# An antibody Fv against an NlpE-like protein

Target, an NlpE-like protein from Chitinophaga: MNILLLYFIMQSNPVTQDKLYSHTETECSVWYTIKKKWSLNLKEHGTFSLKFSKEDTRYKKGTESDFLGTWVNKNDTILLTVSAPLPNDCGFKNASYILSKDTLKSLMTGNICLPAILEPVKIGTGN

Starting Fv, with heavy and light chains each numbered sequentially: VH: QVQLVQSGAEVKKPGASVKVSCKGSGYTFDDYPMHWVRQAPGQRLEWIGEIPVYKGKAYYNQKFKGRVTLTVDISASTAYMELSSLRSEDTAVYYCARDEYNPFIPAGIAVWGQGTLVTVSS VL: DVVMTQSPLSLPVTPGEPASISCRSSQSLVSSTGNKNLNWYLQKPGQSPQLLIYGASNRASGVPDRFSGSGSGTDFTLKISRVEAEDVGVYYCMQDLHPPRTFGQGTKVEIK

Folding the sequences together gives this model.
């Protein structure tokens, strides 16, 4: 067994409780407003859900999408693996975030389908 | 399945107005903005404006401000473009077009009508 | 208005050979949230424009994988890996970030 793989396995066990993160982006112009929201739930059993919603004032309906998969923690690097391809062109299979002071910061540049930052959601009092 | 069908060709004199219609089918008409784009003979495509159908408030290319009016009739699933004070340089094919929607990234104008030739001549 | 400049304006090609079209904008087409607001269209002879690429690199539904888009900022490229006879027509880039939306001059692709 590779020593790096063994070390990874020992470090990657899920925490005993779910961890919730969110991020909202707002783009305004003189013509329209686009609001995107991500909600990430890192579940204790090593699965995740990432909910995405988008409202664009040019369109009557907003959209929602769910990404599902598995996650591991390797030395405060959170690795997300999507269990199925996205139904649209966004298509990410893997994402990496570094955990810094309770905040997830993307290690991937230029990925416009995922937020660069995800903030922790406070339990009981909201964000 | 999704279709945009435009009114027929028009011949106009300078100073007149023209109103081109665009009927949408195969989708929920007020879910998407409608765009208008024109192409003079041998020239590039030129964006005229857009109207978010459910709101009914149009946004215009400043080049056409004061001469163009975009309207919709949701019950008829029809959009209209009216261009007034016509000049010979307004001779062009006029297209209506609808956005393709992508929930994650901006999508392009994807569904185009067949075009309406407007000829402005004395 | 954002000026879109295409190169070349005329592109005679041999079937089966690759083709490449450049589009340059006078302002960045990257939004504050990182979206690349550059689209490519093909207008075949006698037809309405059809969307090929949106968001600089995403193929529209039904577009063959021989078409690919790339670029960021002010410089964008459309590539056709192996040109086919059905690919003839005029290719336009369009920016969708800065009002008003503006198109390039067009690149006429034809079989030589």
């Amino acid at each position: 067994m590779n020593i790096l793989l063994l070390y990874f396995i020992m470090q990657s066990n899920p925490v005993t409780q779910d961890k919730l993160y969110s991020h909202t982006e707002t783009e305004c112009s003189v013509w329209y407003t686009i609001k995107k929201k991500w909600s990430l739930n890192l579940k204790e059993h090593g699965t995740f859900s990432l909910k995405f919603s988008k409202e664009d004032t040019r369109y009557k309906k907003g959209t929602e999408s769910d990404f599902l998969g598995t996650w591991v923690n390797k030395n405060d690097t959170i690795l997300l693996t999507v269990s199925a391809p996205l139904p649209n062109d966004c298509g990410f299979k893997n994402a990496s975030y570094i955990l810094s002071k309770d905040t997830l910061k993307s290690l991937m540049t230029g990925n416009i389908c995922l937020p660069a930052i995800l903030e922790p959601v406070k339990i009981g009092t909201g964000n | 399945q999704v279709q945009l069908v435009q009114s027929g060709a028009e011949v106009k004199k300078p100073g007149a107005s023209v109103k081109v219609s665009c009927k949408g089918s195969g989708y929920t008409f007020d879910d998407y903005p409608m765009h208008w784009v024109r192409q003079a003979p041998g020239q590039r495509l030129e964006w005229i404006g857009e109207i978010p159908v459910y709101k009914g408030k149009a946004y215009y290319n400043q080049k056409f401000k004061g001469r163009v009016t975009l309207t919709v009739d949701i019950s008829a699933s029809t959009a209209y473009m009216e261009l007034s004070s016509l000049r010979s340089e307004d001779t062009a094919v006029y297209y209506c077009a609808r956005d393709e929607y992508n929930p994650f990234i901006p999508a392009g104008i994807a569904v185009w009508g067949q075009g309406t030739l407007v000829t402005v001549s004395s | 208005d954002v000026v879109m400049t295409q190169s070349p304006l005329s592109l005679p090609v041999t079937p089966g050979e690759p083709a490449s079209i450049s589009c340059r904008s006078s302002q960045s087409l990257v939004s504050s949230t990182g979206n690349k607001n550059l689209n490519w269209y093909l207008q075949k002879p006698g037809q309405s424009p059809q969307l090929l690429i949106y968001g600089a690199s995403n193929r529209a539904s039904g577009v063959p994988d021989r078409f690919s888009g790339s670029g960021s900022g002010t410089d964008f490229t459309l590539k056709i890996s192996r040109v086919e006879a059905e690919d003839v027509g005029v290719y336009y880039c369009m920016q969708d970030l800065h009002p008003p939306r503006t198109f390039g001059q067009g690149t006429k692709v034809e079989i030589k």

All structures and binding outcomes here are computed, not measured.

## The CDR1 loops and their surroundings

Does the candidate with light Thr33→Asn and light Pro99→Val bind less well than the starting design?

Result: No, it is predicted to bind about as well. Light Asn33 keeps the hydrogen bond to target Glu27 but gives up packing against Glu25 and Glu27. Valine, like proline, offers target Trp31 a nonpolar surface. Neither mutation is kept.

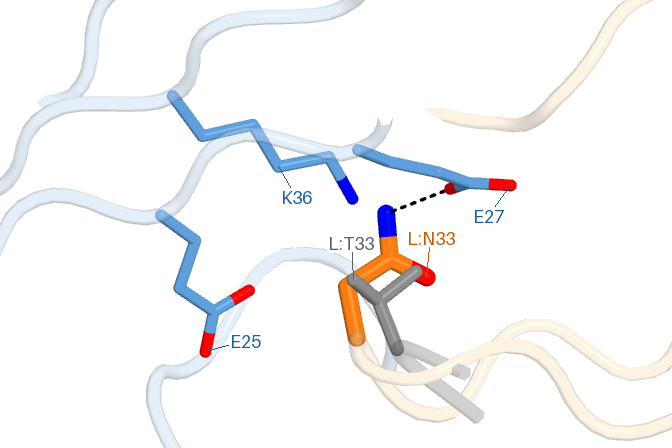
Light Thr33→Asn, old side chain gray and new orange, with target Glu25, Glu27 and Lys36 in blue. Only one of the repeated predictions is pictured each time, with dashes for its possible hydrogen bonds; the description keeps to bonds found in a majority of the models.

Heavy Asp30→Gln with light Tyr54→Met: good idea or bad idea for binding?

Result: Neither, really; predicted binding holds steady. Neutral glutamine loses the salt bridge to target Lys60, and methionine loses the hydrogen bond to target Asp89. Neither link appears essential, and the starting design stays.

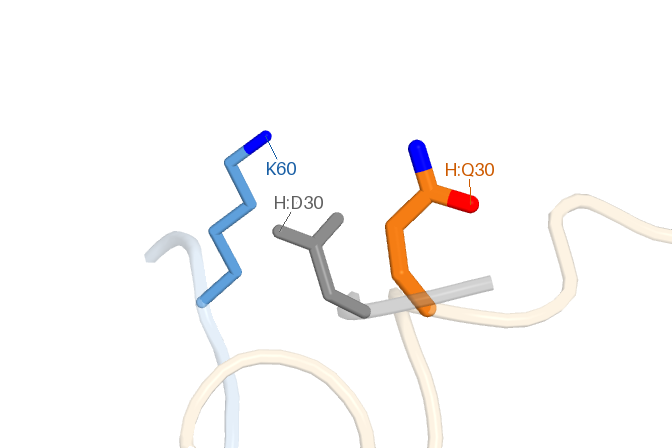
Heavy Asp30→Gln with target Lys60.

Would heavy Asp31→Gln with heavy Pro33→Trp make a stronger or a weaker candidate?

Result: Weaker, by prediction. Originally, heavy Asp31 forms a salt bridge with target Lys61, and heavy Pro33 rests against target Arg58 and Tyr59. The candidate cannot be placed reliably on the target, so lost charge and crowding by tryptophan are only possible explanations.

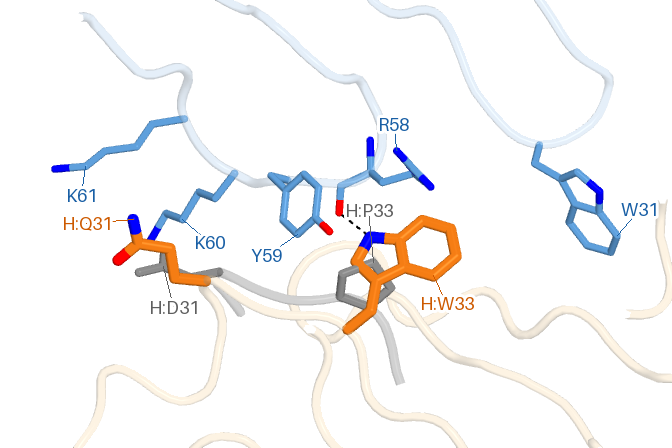
Heavy Pro33→Trp and Asp31→Gln with target Trp31, Arg58, Tyr59, Lys60 and Lys61.

## CDR-H3 and the light-chain loops

Do heavy Tyr101→His and light Thr33→Asn make the binder stickier?

Result: No, it is modelled as about equally sticky. Histidine's ring still lies against target Tyr59 and Thr63, though without tyrosine's hydrogen bond to Thr63. Light Asn33 here loses the bond to target Glu27. Both bonds look dispensable, and neither mutation is kept.

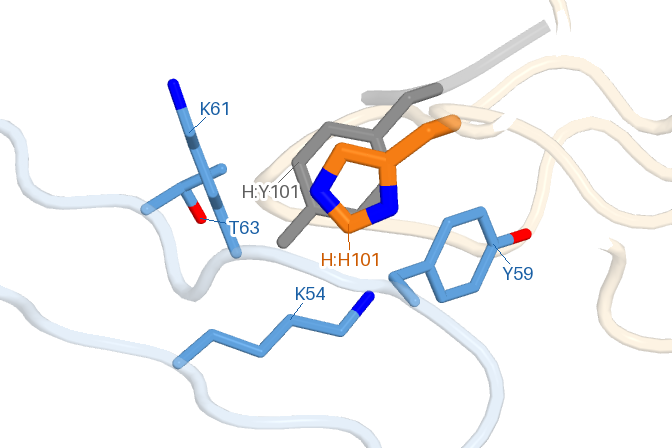
Heavy Tyr101→His with target Lys54, Tyr59, Lys61 and Thr63.

Does heavy Asn102→Leu render the binder less effective?

Result: No, it is predicted to be more effective. The backbone hydrogen bond to target Lys54 survives, and leucine adds packing against target Asp89. Neighbouring heavy Tyr101 also gains contacts with target Lys54 and Asp56, suggesting that the loop sits more snugly. This becomes the best design so far.

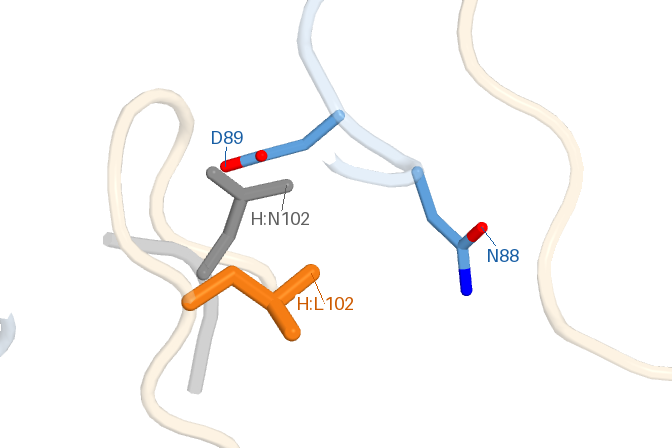
Heavy Asn102→Leu with target Asn88 and Asp89.

Does the candidate with heavy Asp99→Gly and light Pro99→Leu bind less well than the best design so far?

Result: No, its computed binding is better. Glycine gives up aspartate's hydrogen bond and most of its contact with target Tyr59, while leucine takes over from proline against target Trp31. Elsewhere, heavy Asp31 gains a backbone hydrogen bond with target Lys60, and heavy Tyr59 loses its bond to target Trp31. Extra room at the base of CDR-H3 or a better nonpolar fit could be responsible. Both mutations are carried forward.

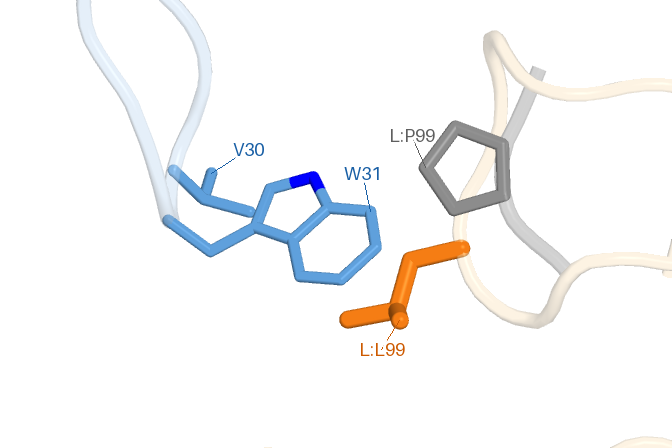
Light Pro99→Leu with target Val30 and Trp31.

## CDR-H2 and the flanks of CDR-H3

Heavy Tyr54→Gly with light Asn58→Arg: good idea or bad idea?

Result: Bad idea; predicted binding drops sharply. Heavy Tyr54 hydrogen-bonds to the backbone of target Thr57 and lies against Thr57, Tyr59 and Lys60. Glycine does none of this, and nearby CDR-H1 contacts also disappear. Light position 58 only grazes target Ile112 either way, so the missing ring is the likelier cause.

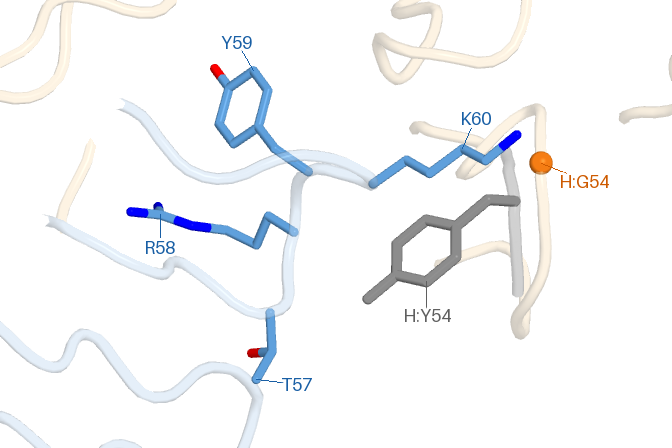
Heavy Tyr54→Gly with target Thr57, Arg58, Tyr59 and Lys60.

Would heavy Tyr54→Glu with heavy Ile105→Val be a stronger or a weaker candidate?

Result: Weaker, the prediction suggests. Glutamate still reaches target Lys60 but abandons Thr57 and Tyr59. The shorter valine keeps the backbone hydrogen bond to target Asp89 but loses packing against Asp89 and Ile112. Either loss of surface could matter.

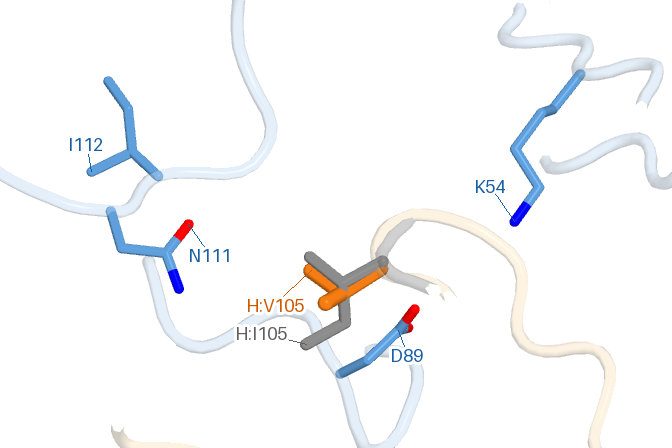
Heavy Ile105→Val with target Lys54, Asp89, Asn111 and Ile112.

Do heavy Gly99→Met and heavy Leu102→Gln make the binder stickier?

Result: No, it is expected to be less sticky. Methionine adds contact with target Tyr59, and glutamine keeps leucine's partners, so their own contacts do not explain the drop. However, heavy Tyr101 and Pro103 lose hydrogen bonds to target Asp56 and Thr63 respectively, hinting at a shifted loop.

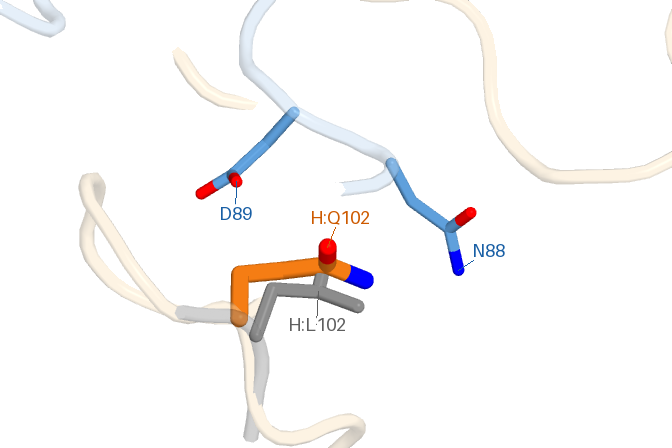
Heavy Leu102→Gln with target Asn88 and Asp89.

## Around the target's Thr57–Gly62 loop

Do heavy Lys55→Glu and heavy Tyr101→Leu render the binder less effective?

Result: No, it is predicted to be about equally effective. The charge reversal removes contact with target Thr57. Leucine loses tyrosine's hydrogen bonds and wider reach but still meets target Tyr59 and Thr63, which may be all this position needs. The pair is not kept.

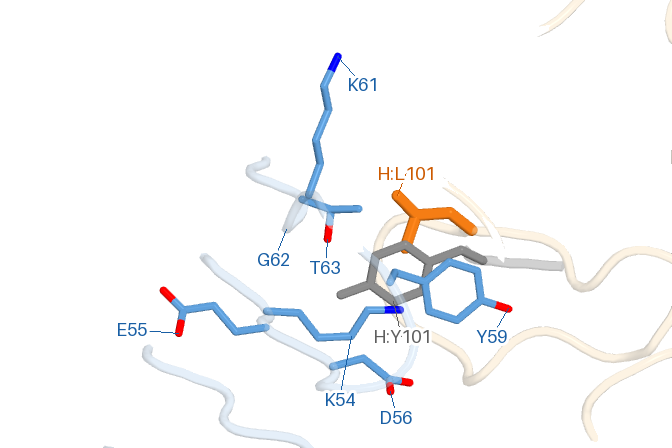
Heavy Tyr101→Leu with target Lys54, Asp56, Tyr59, Gly62 and Thr63.

Does the heavy Asp31→Trp candidate bind less well than the best design so far?

Result: No, about as well in the model. The hydrogen bond to target Lys60 runs backbone to backbone and survives, while the indole lies along target Lys60 and Lys61. This position seems to need neither a small size nor a negative charge. Aspartate stays.

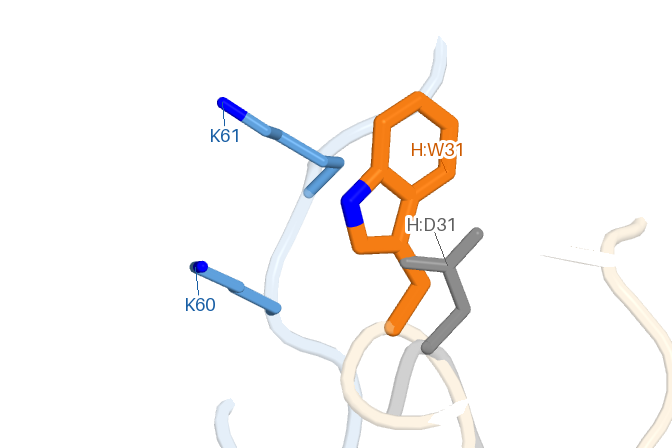
Heavy Asp31→Trp with target Lys60 and Lys61.

Is heavy Tyr101→Phe a good idea or a bad one?

Result: Neither; computed binding holds steady. Removing the hydroxyl costs the hydrogen bonds to the backbone of target Lys54 and Asp56, while the ring keeps its packing. Those bonds apparently add little, perhaps because water satisfies the same groups. The mutation is not kept.

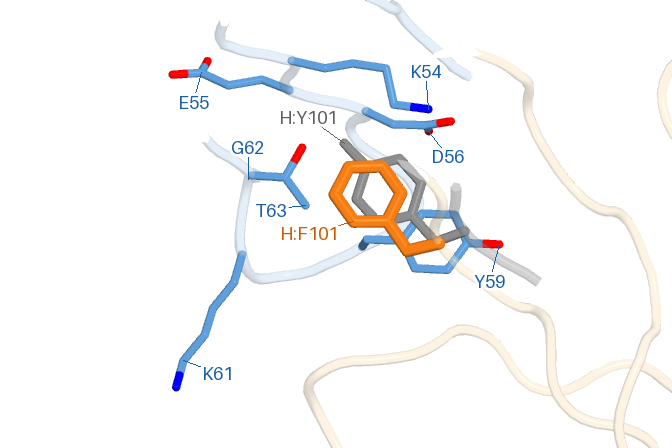
Heavy Tyr101→Phe with target Lys54, Asp56, Tyr59, Gly62 and Thr63.

Would heavy Gly99→Ile with heavy Ile105→Leu give a stronger or a weaker candidate?

Result: Far weaker, by prediction. Heavy Ile99 finds no lasting partner, and heavy position 105 leaves target Asp89 and Ile112 for Thr63. CDR-H2 also loses packing against target Thr57. The pose appears to shift, and either mutation could be the cause.

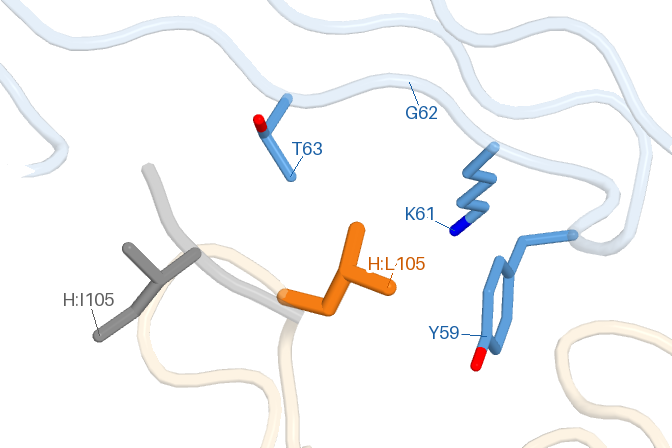
Heavy Ile105→Leu, with the old binder laid onto the new pose, and target Tyr59, Lys61, Gly62 and Thr63.

Do heavy Pro52→Ile and heavy Tyr101→Leu make the binder stickier?

Result: Yes, it is predicted to be stickier. Isoleucine takes proline's place against target Arg58, leucine retains target Tyr59 and Thr63, and heavy Lys55 lets go of target Thr57. No new contact explains the gain. Heavy Leu101 appeared earlier in a neutral pair, so isoleucine may fit arginine's aliphatic stem better, but it is never tested alone. Both mutations are carried forward.

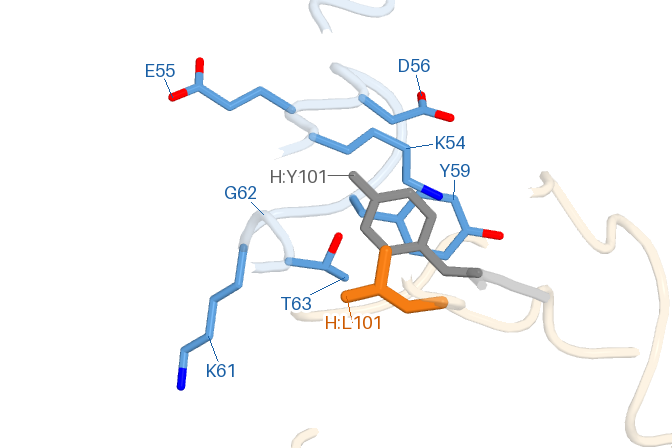
Heavy Tyr101→Leu with target Lys54, Asp56, Tyr59, Gly62 and Thr63.

## From target Tyr59 to Asp89

Do heavy Tyr32→Asp and heavy Leu102→His render the binder less effective?

Result: No, it is modelled as about equally effective. Aspartate still touches target Tyr59, and histidine preserves the backbone hydrogen bond to target Lys54, by now leucine's only contact. New contacts from heavy Leu101 and Phe104 may offset lost polar links to target Lys61 and Trp31. The pair is not kept.

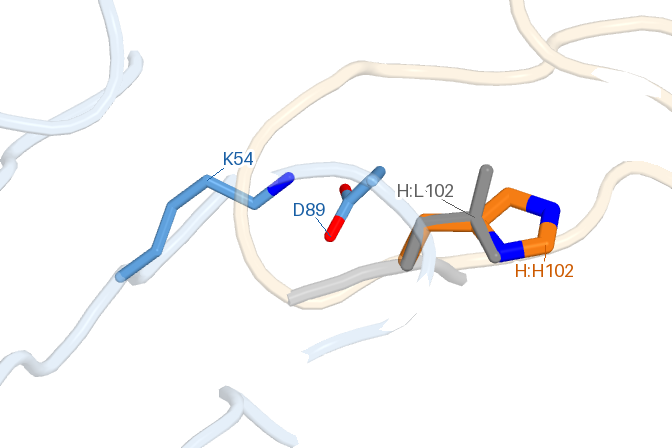
Heavy Leu102→His with target Lys54 and Asp89.

Does the heavy Leu101→Trp candidate bind less well than the best design so far?

Result: Yes, it is predicted to bind less well. Tryptophan touches more of the target, adding Lys54, Asp56 and Gly62, but heavy Pro103 and Ile105 lose their packing against target Asp89. The bulky indole may gain its contacts by displacing the rest of the loop.

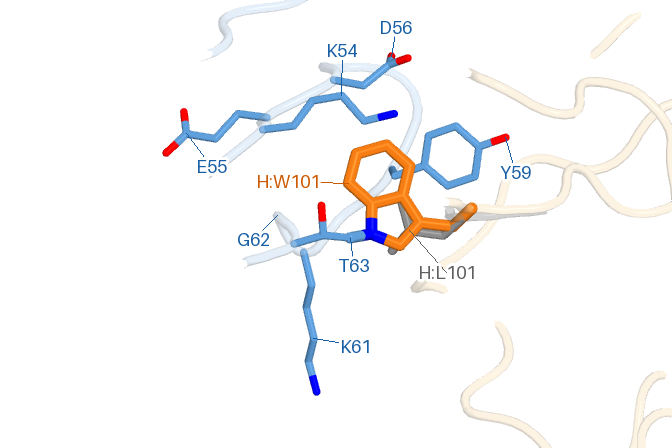
Heavy Leu101→Trp with target Lys54, Asp56, Tyr59, Gly62 and Thr63.

Light Tyr54→Phe: good idea or bad idea?

Result: Neither, really; predicted binding stays level. At this framework position either ring rests against target Asp89, so the hydroxyl seems unnecessary. Tyrosine stays.

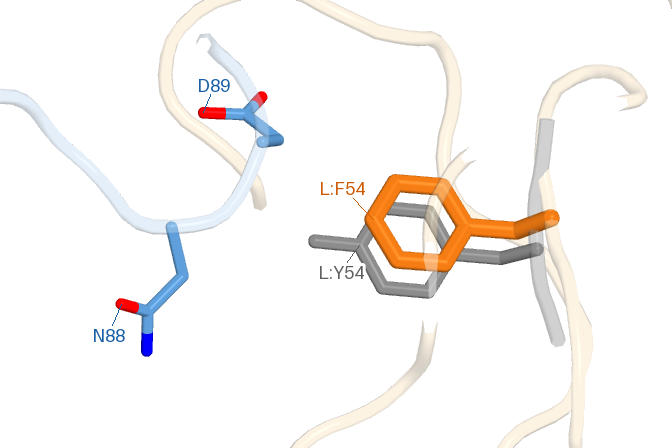
Light Tyr54→Phe with target Asn88 and Asp89.

## The whole interface

The best design overall carries heavy Pro52→Ile, Asp99→Gly, Tyr101→Leu and Asn102→Leu, plus light Pro99→Leu. It is predicted to bind far better than the start, with a confidently modelled interface.

Its sequence: VH: QVQLVQSGAEVKKPGASVKVSCKGSGYTFDDYPMHWVRQAPGQRLEWIGEIIVYKGKAYYNQKFKGRVTLTVDISASTAYMELSSLRSEDTAVYYCARGELLPFIPAGIAVWGQGTLVTVSS VL: DVVMTQSPLSLPVTPGEPASISCRSSQSLVSSTGNKNLNWYLQKPGQSPQLLIYGASNRASGVPDRFSGSGSGTDFTLKISRVEAEDVGVYYCMQDLHLPRTFGQGTKVEIK

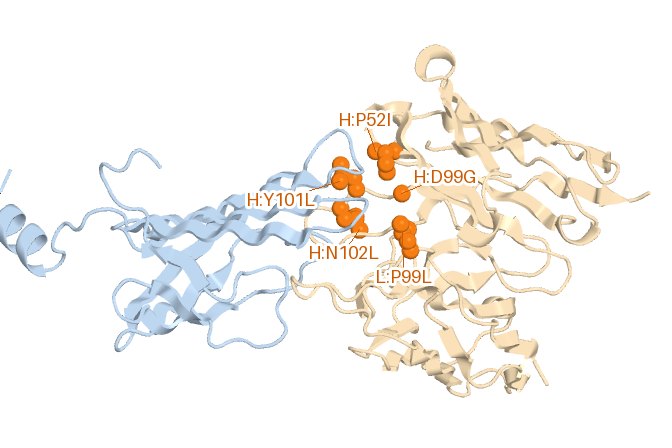
The whole final complex, target pale blue and binder pale orange, with side chains that differ from the start as orange spheres.

The predictions favor a hydrophobic CDR-H3. Heavy Phe104, never varied, nestles among target Phe52, Phe67, Cys90 and Cys113, while heavy Ile105 covers target Asp89 and Ile112. Heavy position 101 needs to meet target Tyr59 and Thr63, for which leucine or a single ring suffices. At heavy 102, leucine beats asparagine and histidine appears tolerated.

Along target Thr57–Lys60, the predictions favor tyrosine at heavy 54, isoleucine at heavy 52 and glycine at heavy 99, with light Leu99 against target Trp31 nearby. These preferences all come from paired mutations. Several side-chain hydrogen bonds and salt bridges seem to matter less than shape.

Tryptophan at heavy 101 is best avoided. On the evidence of pairs, the predictions also disfavor bulk at heavy 33 or 99, removing the ring at heavy 54, and even conservative replacements of heavy Ile105.